# Nanobody side chains at a carrier domain interface

The target is a carrier domain-containing protein from Actinomycetes.

Target sequence: MTGSVTTMIIEILTGKFEIPAEEVSRGTVFDDLAVDSLALLEMSLILEKRLGVSIEEGVLHSQQTIDEAAQVVEGLGAPAATGSAAA

Starting nanobody, numbered sequentially along the chain: QVQLQESGGGLVQPGGSLRLSCAASGFTISTSLMSWVRQAPGEGREWVSDIIVRIGRTFYADSVKGRFTIARDNVKNTLYLLMDSLKSDDTAVYYCARLKDNGNLLSEDGYHWGQGTQVTVSS

Predicted structure:
Amino acid sequence: MTGSVTTMIIEILTGKFEIPAEEVSRGTVFDDLAVDSLALLEMSLILEKRLGVSIEEGVLHSQQTIDEAAQVVEGLGAPAATGSAAA
Amino acid sequence: QVQLQESGGGLVQPGGSLRLSCAASGFTISTSLMSWVRQAPGEGREWVSDIIVRIGRTFYADSVKGRFTIARDNVKNTLYLLMDSLKSDDTAVYYCARLKDNGNLLSEDGYHWGQGTQVTVSS
């Protein structure tokens, strides 16, 4: 359980995508990391599985910072909020 | 045989400080996503902080930002939560958690949990 999608995105980029941690921060733009639309689609699928949310194609795009993408995805998680979404 | 053992909780006055420890065995924390999560009496579990231990990146809930610091010691295989400026609202059982390799972030079954350590902030 985590309260931050930013954490998971950075873990994916630096782990599965093997991007050096030195190049990745909350304000880094995906395009600056050579993360293209196919890579973003792969990330979306991972996030859907790891968060239990639906991420439509185009929601993530290469012009976003990591923080911006995280904020968008966090907004999608609201539909399950009735009851104590316990952390 | 993953095990997590929290310690360092106790009774403290408002404004005080505590350091929680989480000793890990059965896995190496250096390759893990580790978390602190707390549960106040009669409430659900509330996420407090994450660390991507491999790269040292840390994240905090707004309610603790600027007051709490997550840290690790890879040699001792131990995670820490340094708590400053404690308030009565911080009273809770604090759990250390490790995300399973294929675990769902939003499911409690996606994590290994310690047994918790009680923190009580009382005036």
């Amino acid at each position: 359980m985590t309260g931050s999608v930013t954490t998971m995105i950075i873990e994916i980029l630096t782990g599965k995508f093997e991007i050096p941690a030195e190049e990745v921060s909350r304000g880094t733009v995906f395009d600056d990391l050579a993360v293209d639309s196919l890579a973003l689609l792969e990330m979306s699928l991972i996030l859907e599985k790891r968060l239990g949310v639906s991420i439509e194609e185009g929601v993530l795009h290469s012009q976003q910072t990591i923080d911006e993408a995280a904020q968008v995805v966090e907004g999608l998680g609201a539909p399950a909020a009735t009851g104590s979404a316990a952390a | 045989q993953v095990q997590l053992q929290e310690s360092g909780g106790g009774l403290v006055q408002p404004g005080g400080s505590l350091r929680l420890s989480c000793a890990a065995s059965g896995f190496t924390i250096s390759t893990s996503l580790m978390s602190w999560v707390r549960q106040a009496p009669g409430e659900g579990r509330e996420w407090v902080s994450d660390i991507i231990v491999r790269i040292g990146r840390t994240f905090y809930a707004d309610s603790v930002k600027g007051r709490f610091t997550i840290a690790r010691d890879n040699v001792k295989n131990t995670l820490y939560l340094l708590m400053d400026s404690l308030k009565s609202d911080d009273t809770a059982v604090y759990y250390c958690a490790r995300l399973k390799d294929n675990g769902n972030l939003l499911s409690e079954d996606g994590y290994h949990w310690g047994q918790g350590t009680q923190v009580t902030v009382s005036s």

All structures here, and the effect of every sequence change, come from computed predictions rather than measurements.

## CDR3 and the target's L51

The first mutant combines N102D and L105P, and its predicted effect is positive. Binder L105 touches target M8, R50 and L51, with backbone hydrogen bonds to M1 and R50. Proline gives up R50, keeps the rest and adds target S4, while neighbouring binder L106 gains target V5. Binder D102 only grazes R50, where asparagine has no steady contact. Proline may help by stiffening the loop, but neither swap is tested alone. Both go into the baseline, the best design so far, on which the next mutant is built.

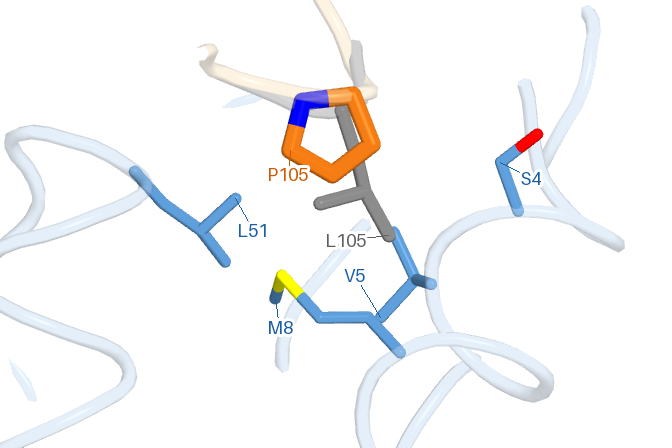
L105P beside target S4, V5, M8 and L51, with the old binder laid onto the new pose (old side chain gray, new one orange, target residues blue). Throughout, dashed lines are the polar contacts of just the one model drawn; only those that persist from model to model count as bonds in the text.

With L106M, the modelled interaction gets stronger. Leucine and methionine both lie against target V5, L51, E74 and G77, so the contacts alone don't explain the gain. The flexible, unbranched methionine may simply fit this surface more comfortably. M106 joins the baseline.

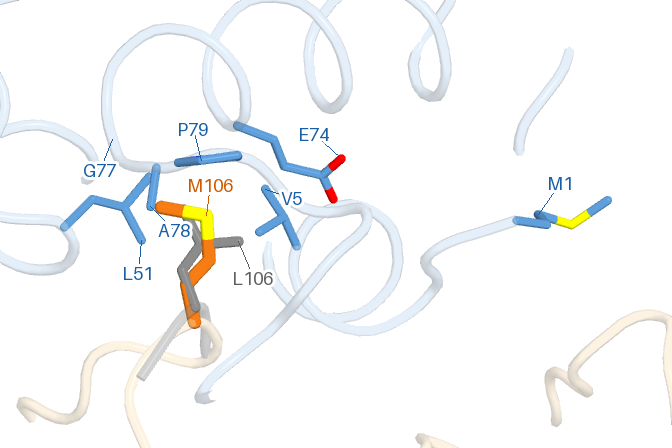
L106M among target residues including V5, L51, E74 and G77.

## CDR1 and CDR2 along the first helix

R54L ranks far lower and is dropped. In the baseline, the binder's arginine forms a salt bridge with target E11 and hydrogen-bonds to the T14 side chain and the backbone of both residues. Leucine can do none of this, which probably explains the loss, although the mutant cannot be placed reliably on the target.

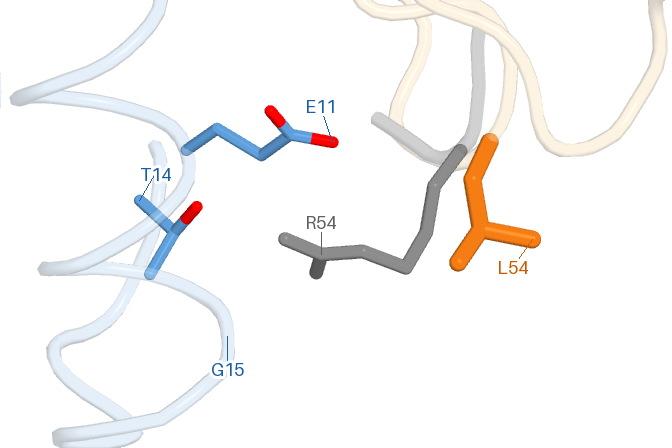
R54L next to target E11, T14 and G15.

S35W is predicted to be helpful. The binder's serine makes no lasting contact, whereas tryptophan reaches target M1, S4 and T7. Its neighbours adjust: binder V37 and W47 pick up target M1, and binder L33 trades target M8 for E11. Binder W47 also leaves target G3, and binder D50 loses a hydrogen bond to target S4. The large ring seems to fill enough empty space to outweigh those losses, and the baseline takes it on.

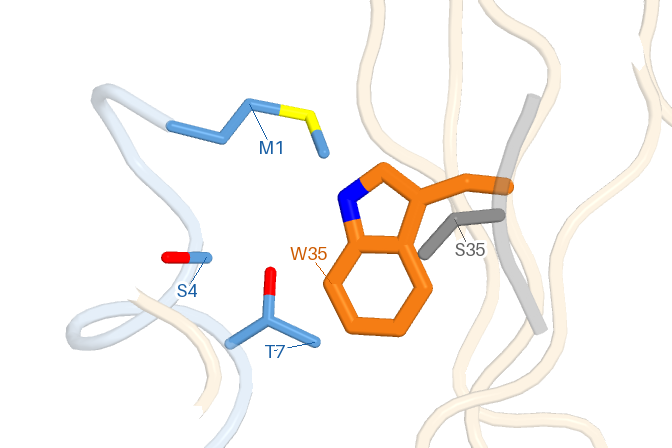
S35W with target M1, S4 and T7.

## The CDR2 and CDR3 faces

Making R57Y and D102A together leaves predicted binding about the same. Binder R57 hydrogen-bonds to the backbone of target A21 and V24. Tyrosine keeps the V24 bond and rests against I10 and V24, perhaps an even exchange of polar for nonpolar contact. Binder position 102 just brushes target R50 as either aspartate or alanine. Neither swap is kept.

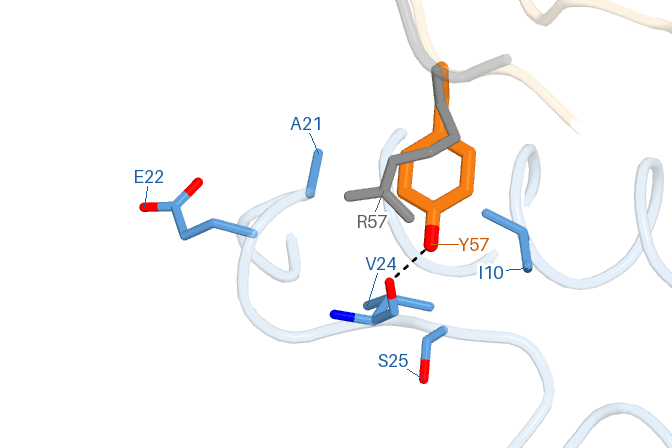
R57Y near target I10, A21 and V24.

The predicted effect of L99D is strongly negative, so leucine stays. Binder L99 has only glancing contact with target M8 and R50, too little to explain the drop, and the mutant has no dependable pose to inspect. One possibility is that leucine supports the shape of CDR3 from a sheltered position, where a charge would be costly.

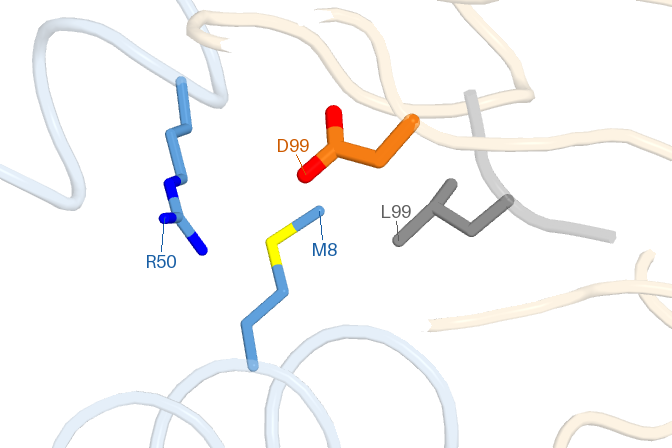
L99D alongside target M8 and R50.

I52S makes the modelled interaction much weaker and is discarded. Binder I52 sits against target T7, I10 and E11, spanning a turn of helix. With serine, the prediction settles on no clear arrangement. A small polar side chain presumably leaves this part of the helix uncovered.

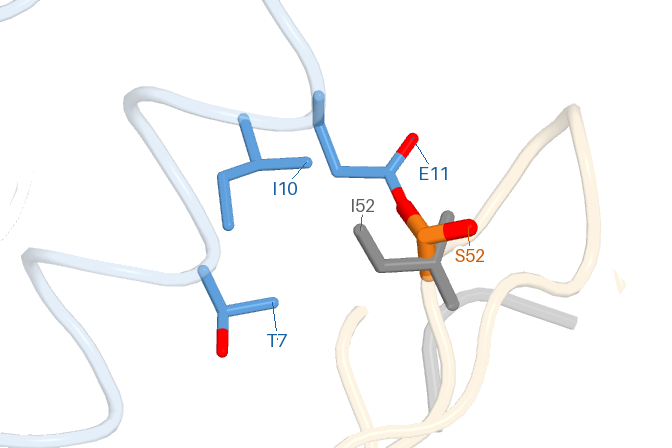
I52S facing target T7, I10 and E11.

For N104V, predicted binding is far weaker, and the baseline keeps asparagine. Binder N104 leans on target L51, so a hydrophobic replacement might look reasonable, yet the mutant's placement becomes uncertain. Asparagine readily adopts turn conformations that a beta-branched valine resists, so the cost may lie in loop shape.

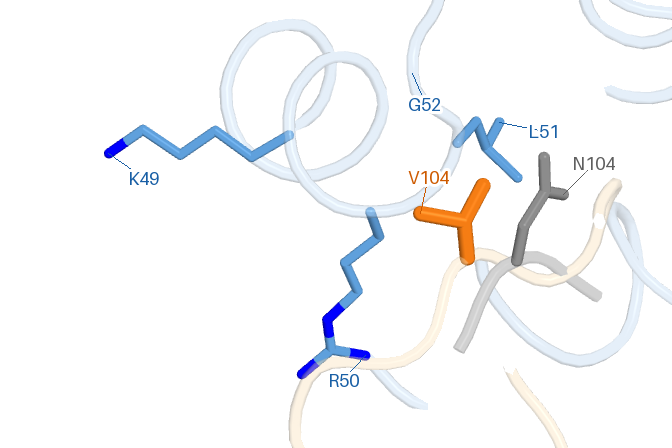
N104V by target K49, R50, L51 and G52.

D50L is predicted to be very harmful and is also left behind. The binder's aspartate both touches target T7 and hydrogen-bonds to it. The leucine mutant yields no trustworthy complex. A plausible reading is that the threonine needs a polar partner when the binder covers it, and leucine offers none.

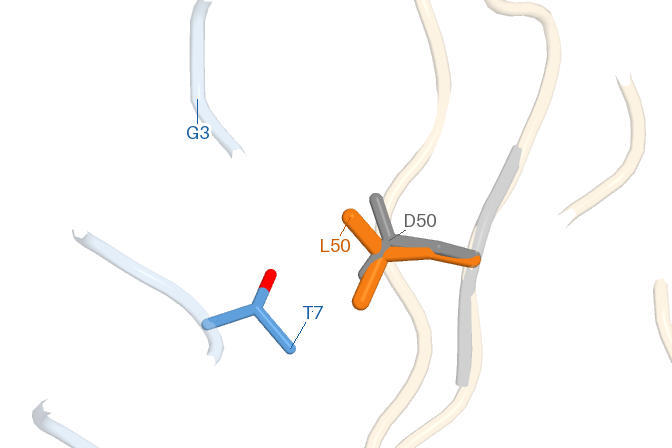
D50L near target G3 and T7, with the mutant laid onto the earlier design's pose.

R57M ranks higher. The binder gives up arginine's hydrogen bonds to the backbone of target A21 and V24, and methionine settles against I10 and A21 instead. Those nonpolar side chains may suit a flexible, uncharged partner. Hydrophobicity alone may not be enough, since tyrosine also reaches I10 and, paired with D102A, brings no gain. M57 is carried forward.

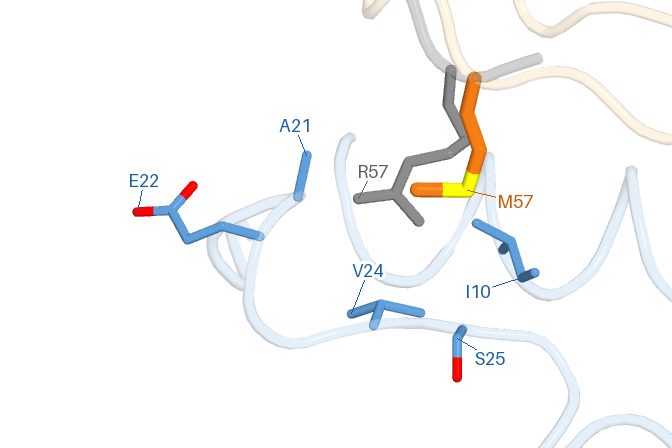
R57M with target I10, A21, E22, V24 and S25.

The double mutant N104P and M106L has a large negative predicted effect, and neither swap is retained. In this baseline, binder N104 touches target L51 and hydrogen-bonds to its backbone, while proline holds no steady contact. Binder L106 keeps target L51 and G77 but misses V5 and E74. The backbones of binder K100, D101 and G103 also lose their hydrogen bonds to target R50.

New contacts from binder W47, F59 and L99 to target G3, R26 and M8, respectively, do not compensate. The pattern suggests a displaced CDR3. Leucine at 106 already ranks below methionine in the earlier comparison, so proline cannot be given all the blame.

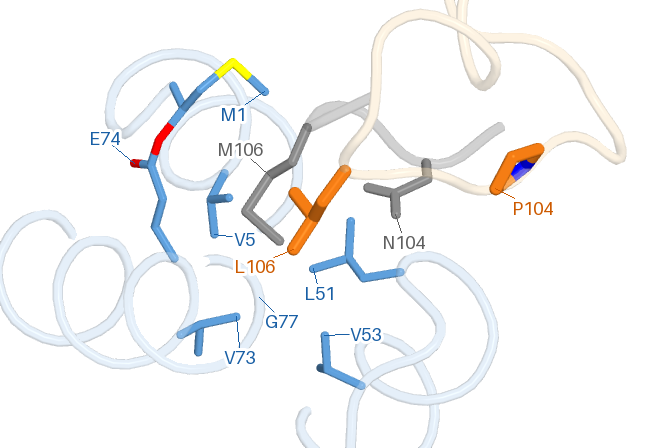
N104P and M106L amid target residues including V5, L51, E74 and G77.

With I52P, predicted binding falls sharply, and the swap is rejected. Isoleucine's fit against target T7, I10 and E11 gives way to a complex too uncertain to interpret. Proline is nonpolar, but it probably lacks the reach and may distort the start of CDR2.

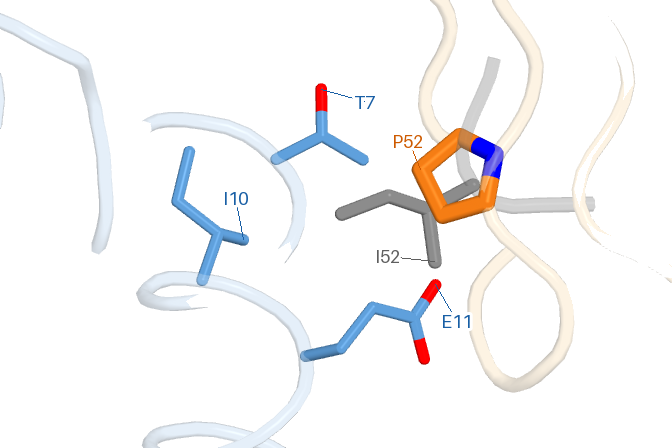
I52P opposite target T7, I10 and E11.

## CDR3 near the target's termini

M106F ranks far below the baseline, which keeps methionine. The ring still meets target V5, L51 and G77 but loses E74. Across the interface, binder M57 leaves target A21 and binder F59 picks up target R26. A rigid aromatic group may be shifting the whole nanobody where methionine can bend to fit.

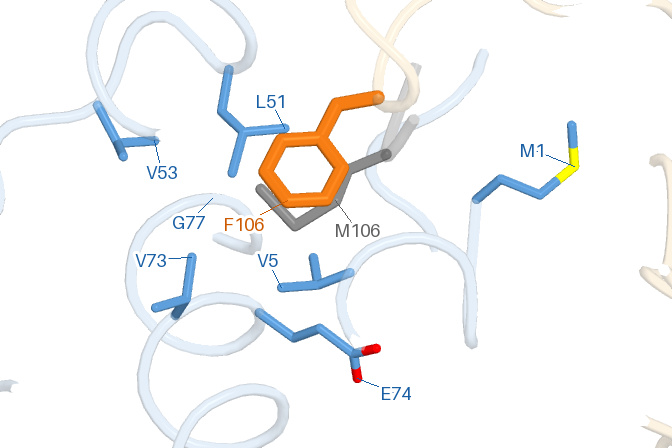
M106F surrounded by target V5, L51, V73, E74 and G77.

Y111F is predicted to be harmless, but offers no gain and is not adopted. The binder's tyrosine skims target S4, while phenylalanine rests on target M1. The hydroxyl therefore appears to contribute little.

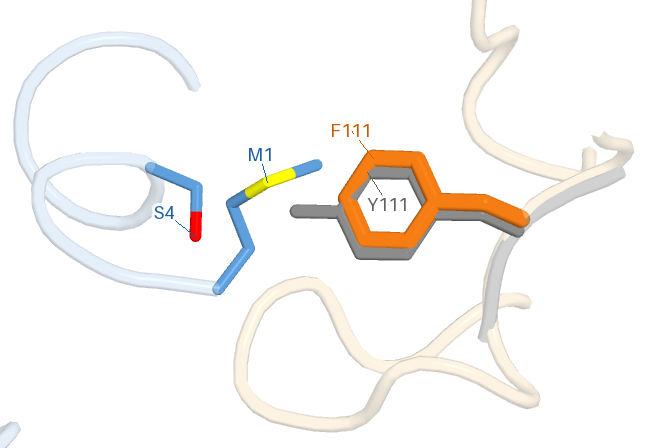
Y111F close to target M1 and S4.

## Nonpolar contacts from target T7 to A21

The modelled interaction gets weaker with L33V, so leucine remains. In the current baseline, binder L33 covers target T7, M8 and E11. The shorter valine loses M8 and hardly reaches the other two, and the backbone hydrogen bond from binder K100 to target R50 disappears. Side-chain length seems to matter here.

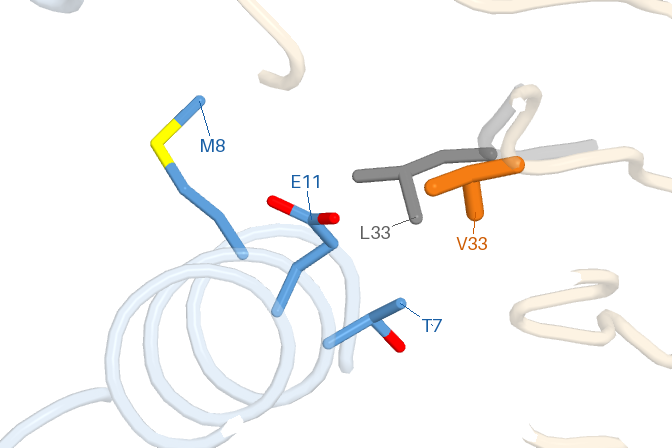
L33V across from target T7, M8 and E11.

I55F gives much weaker predicted binding and is set aside. Both side chains contact target T14 and A21, but with phenylalanine, neighbouring binder R54 loses its salt bridge to target E11 and its hydrogen bonds to the E11 backbone and T14. Binder F59 gains target R26. The bulky ring probably pushes the arginine out of position, which would agree with the R54L result.

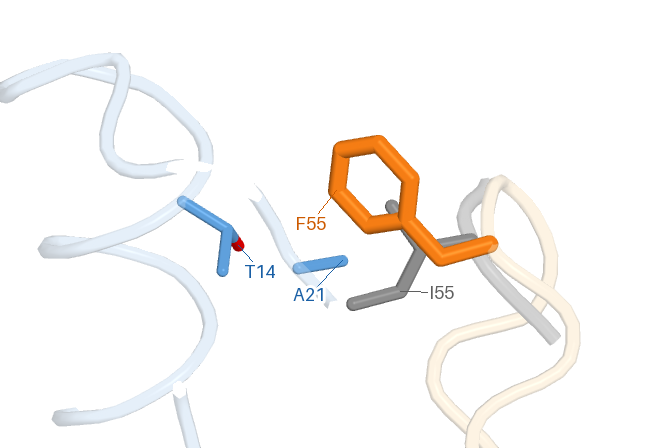
I55F beside target T14 and A21.

I52V ranks lower, and isoleucine is retained. Valine, just one carbon smaller, holds on to target E11 but loses T7 and I10, while binder F59 again gains target R26. The penalty is milder than for serine or proline, probably because valine preserves part of the branched hydrophobic surface.

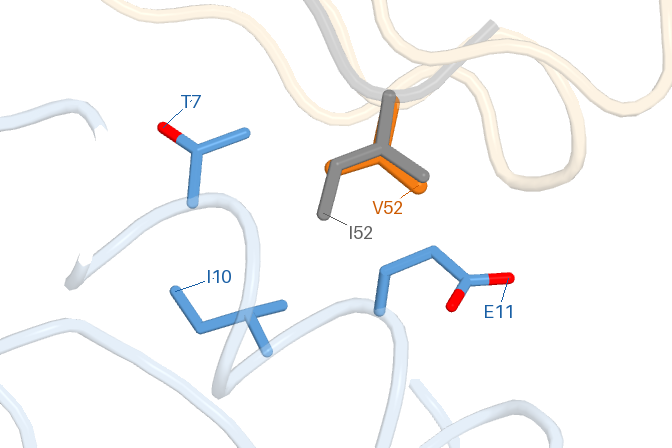
I52V with target T7, I10 and E11.

## The interface as a whole

The best design of the series carries S35W, R57M, N102D, L105P and L106M. It ranks far above the start, and its interface is predicted with confidence.

Final sequence: QVQLQESGGGLVQPGGSLRLSCAASGFTISTSLMWWVRQAPGEGREWVSDIIVRIGMTFYADSVKGRFTIARDNVKNTLYLLMDSLKSDDTAVYYCARLKDDGNPMSEDGYHWGQGTQVTVSS

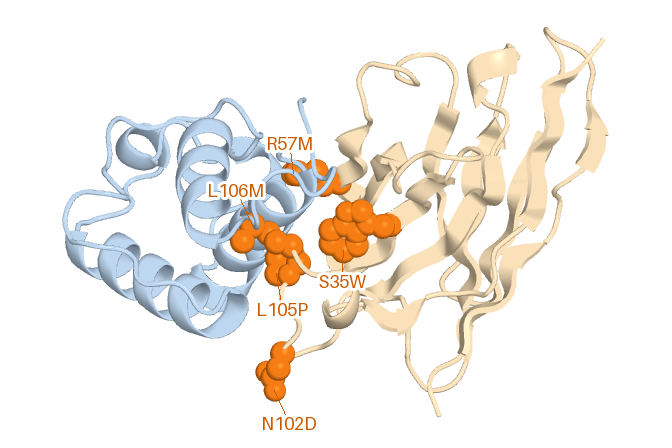
The final complex, with the target pale blue, the binder pale orange and side chains that differ from the start as orange spheres.

Along the target's first helix, the predictions favor closely fitted nonpolar side chains on the binder: leucine at 33, tryptophan at 35, isoleucine at 52 and 55, and methionine at 57. Among these they favor keeping polar partners, namely binder D50 for target T7 and binder R54 for target E11 and T14.

In CDR3, they favor a loop whose backbone can hydrogen-bond to target R50, with binder L99 retained, N104 against target L51 and a flexible M106 reaching target V5, L51, E74 and G77. Binder P105 fits this arrangement, though its benefit is seen only together with D102. Binder positions 102 and 111 look tolerant of the few swaps tried.

The predictions argue against replacing the binder's D50, R54 or N104 with nonpolar residues, shortening 33 or 52, putting aspartate at 99, or enlarging 55 or 106 to phenylalanine. They favor extra bulk where there appears to be room for it, as at 35, provided the polar contacts to target T7, E11, T14 and R50 survive.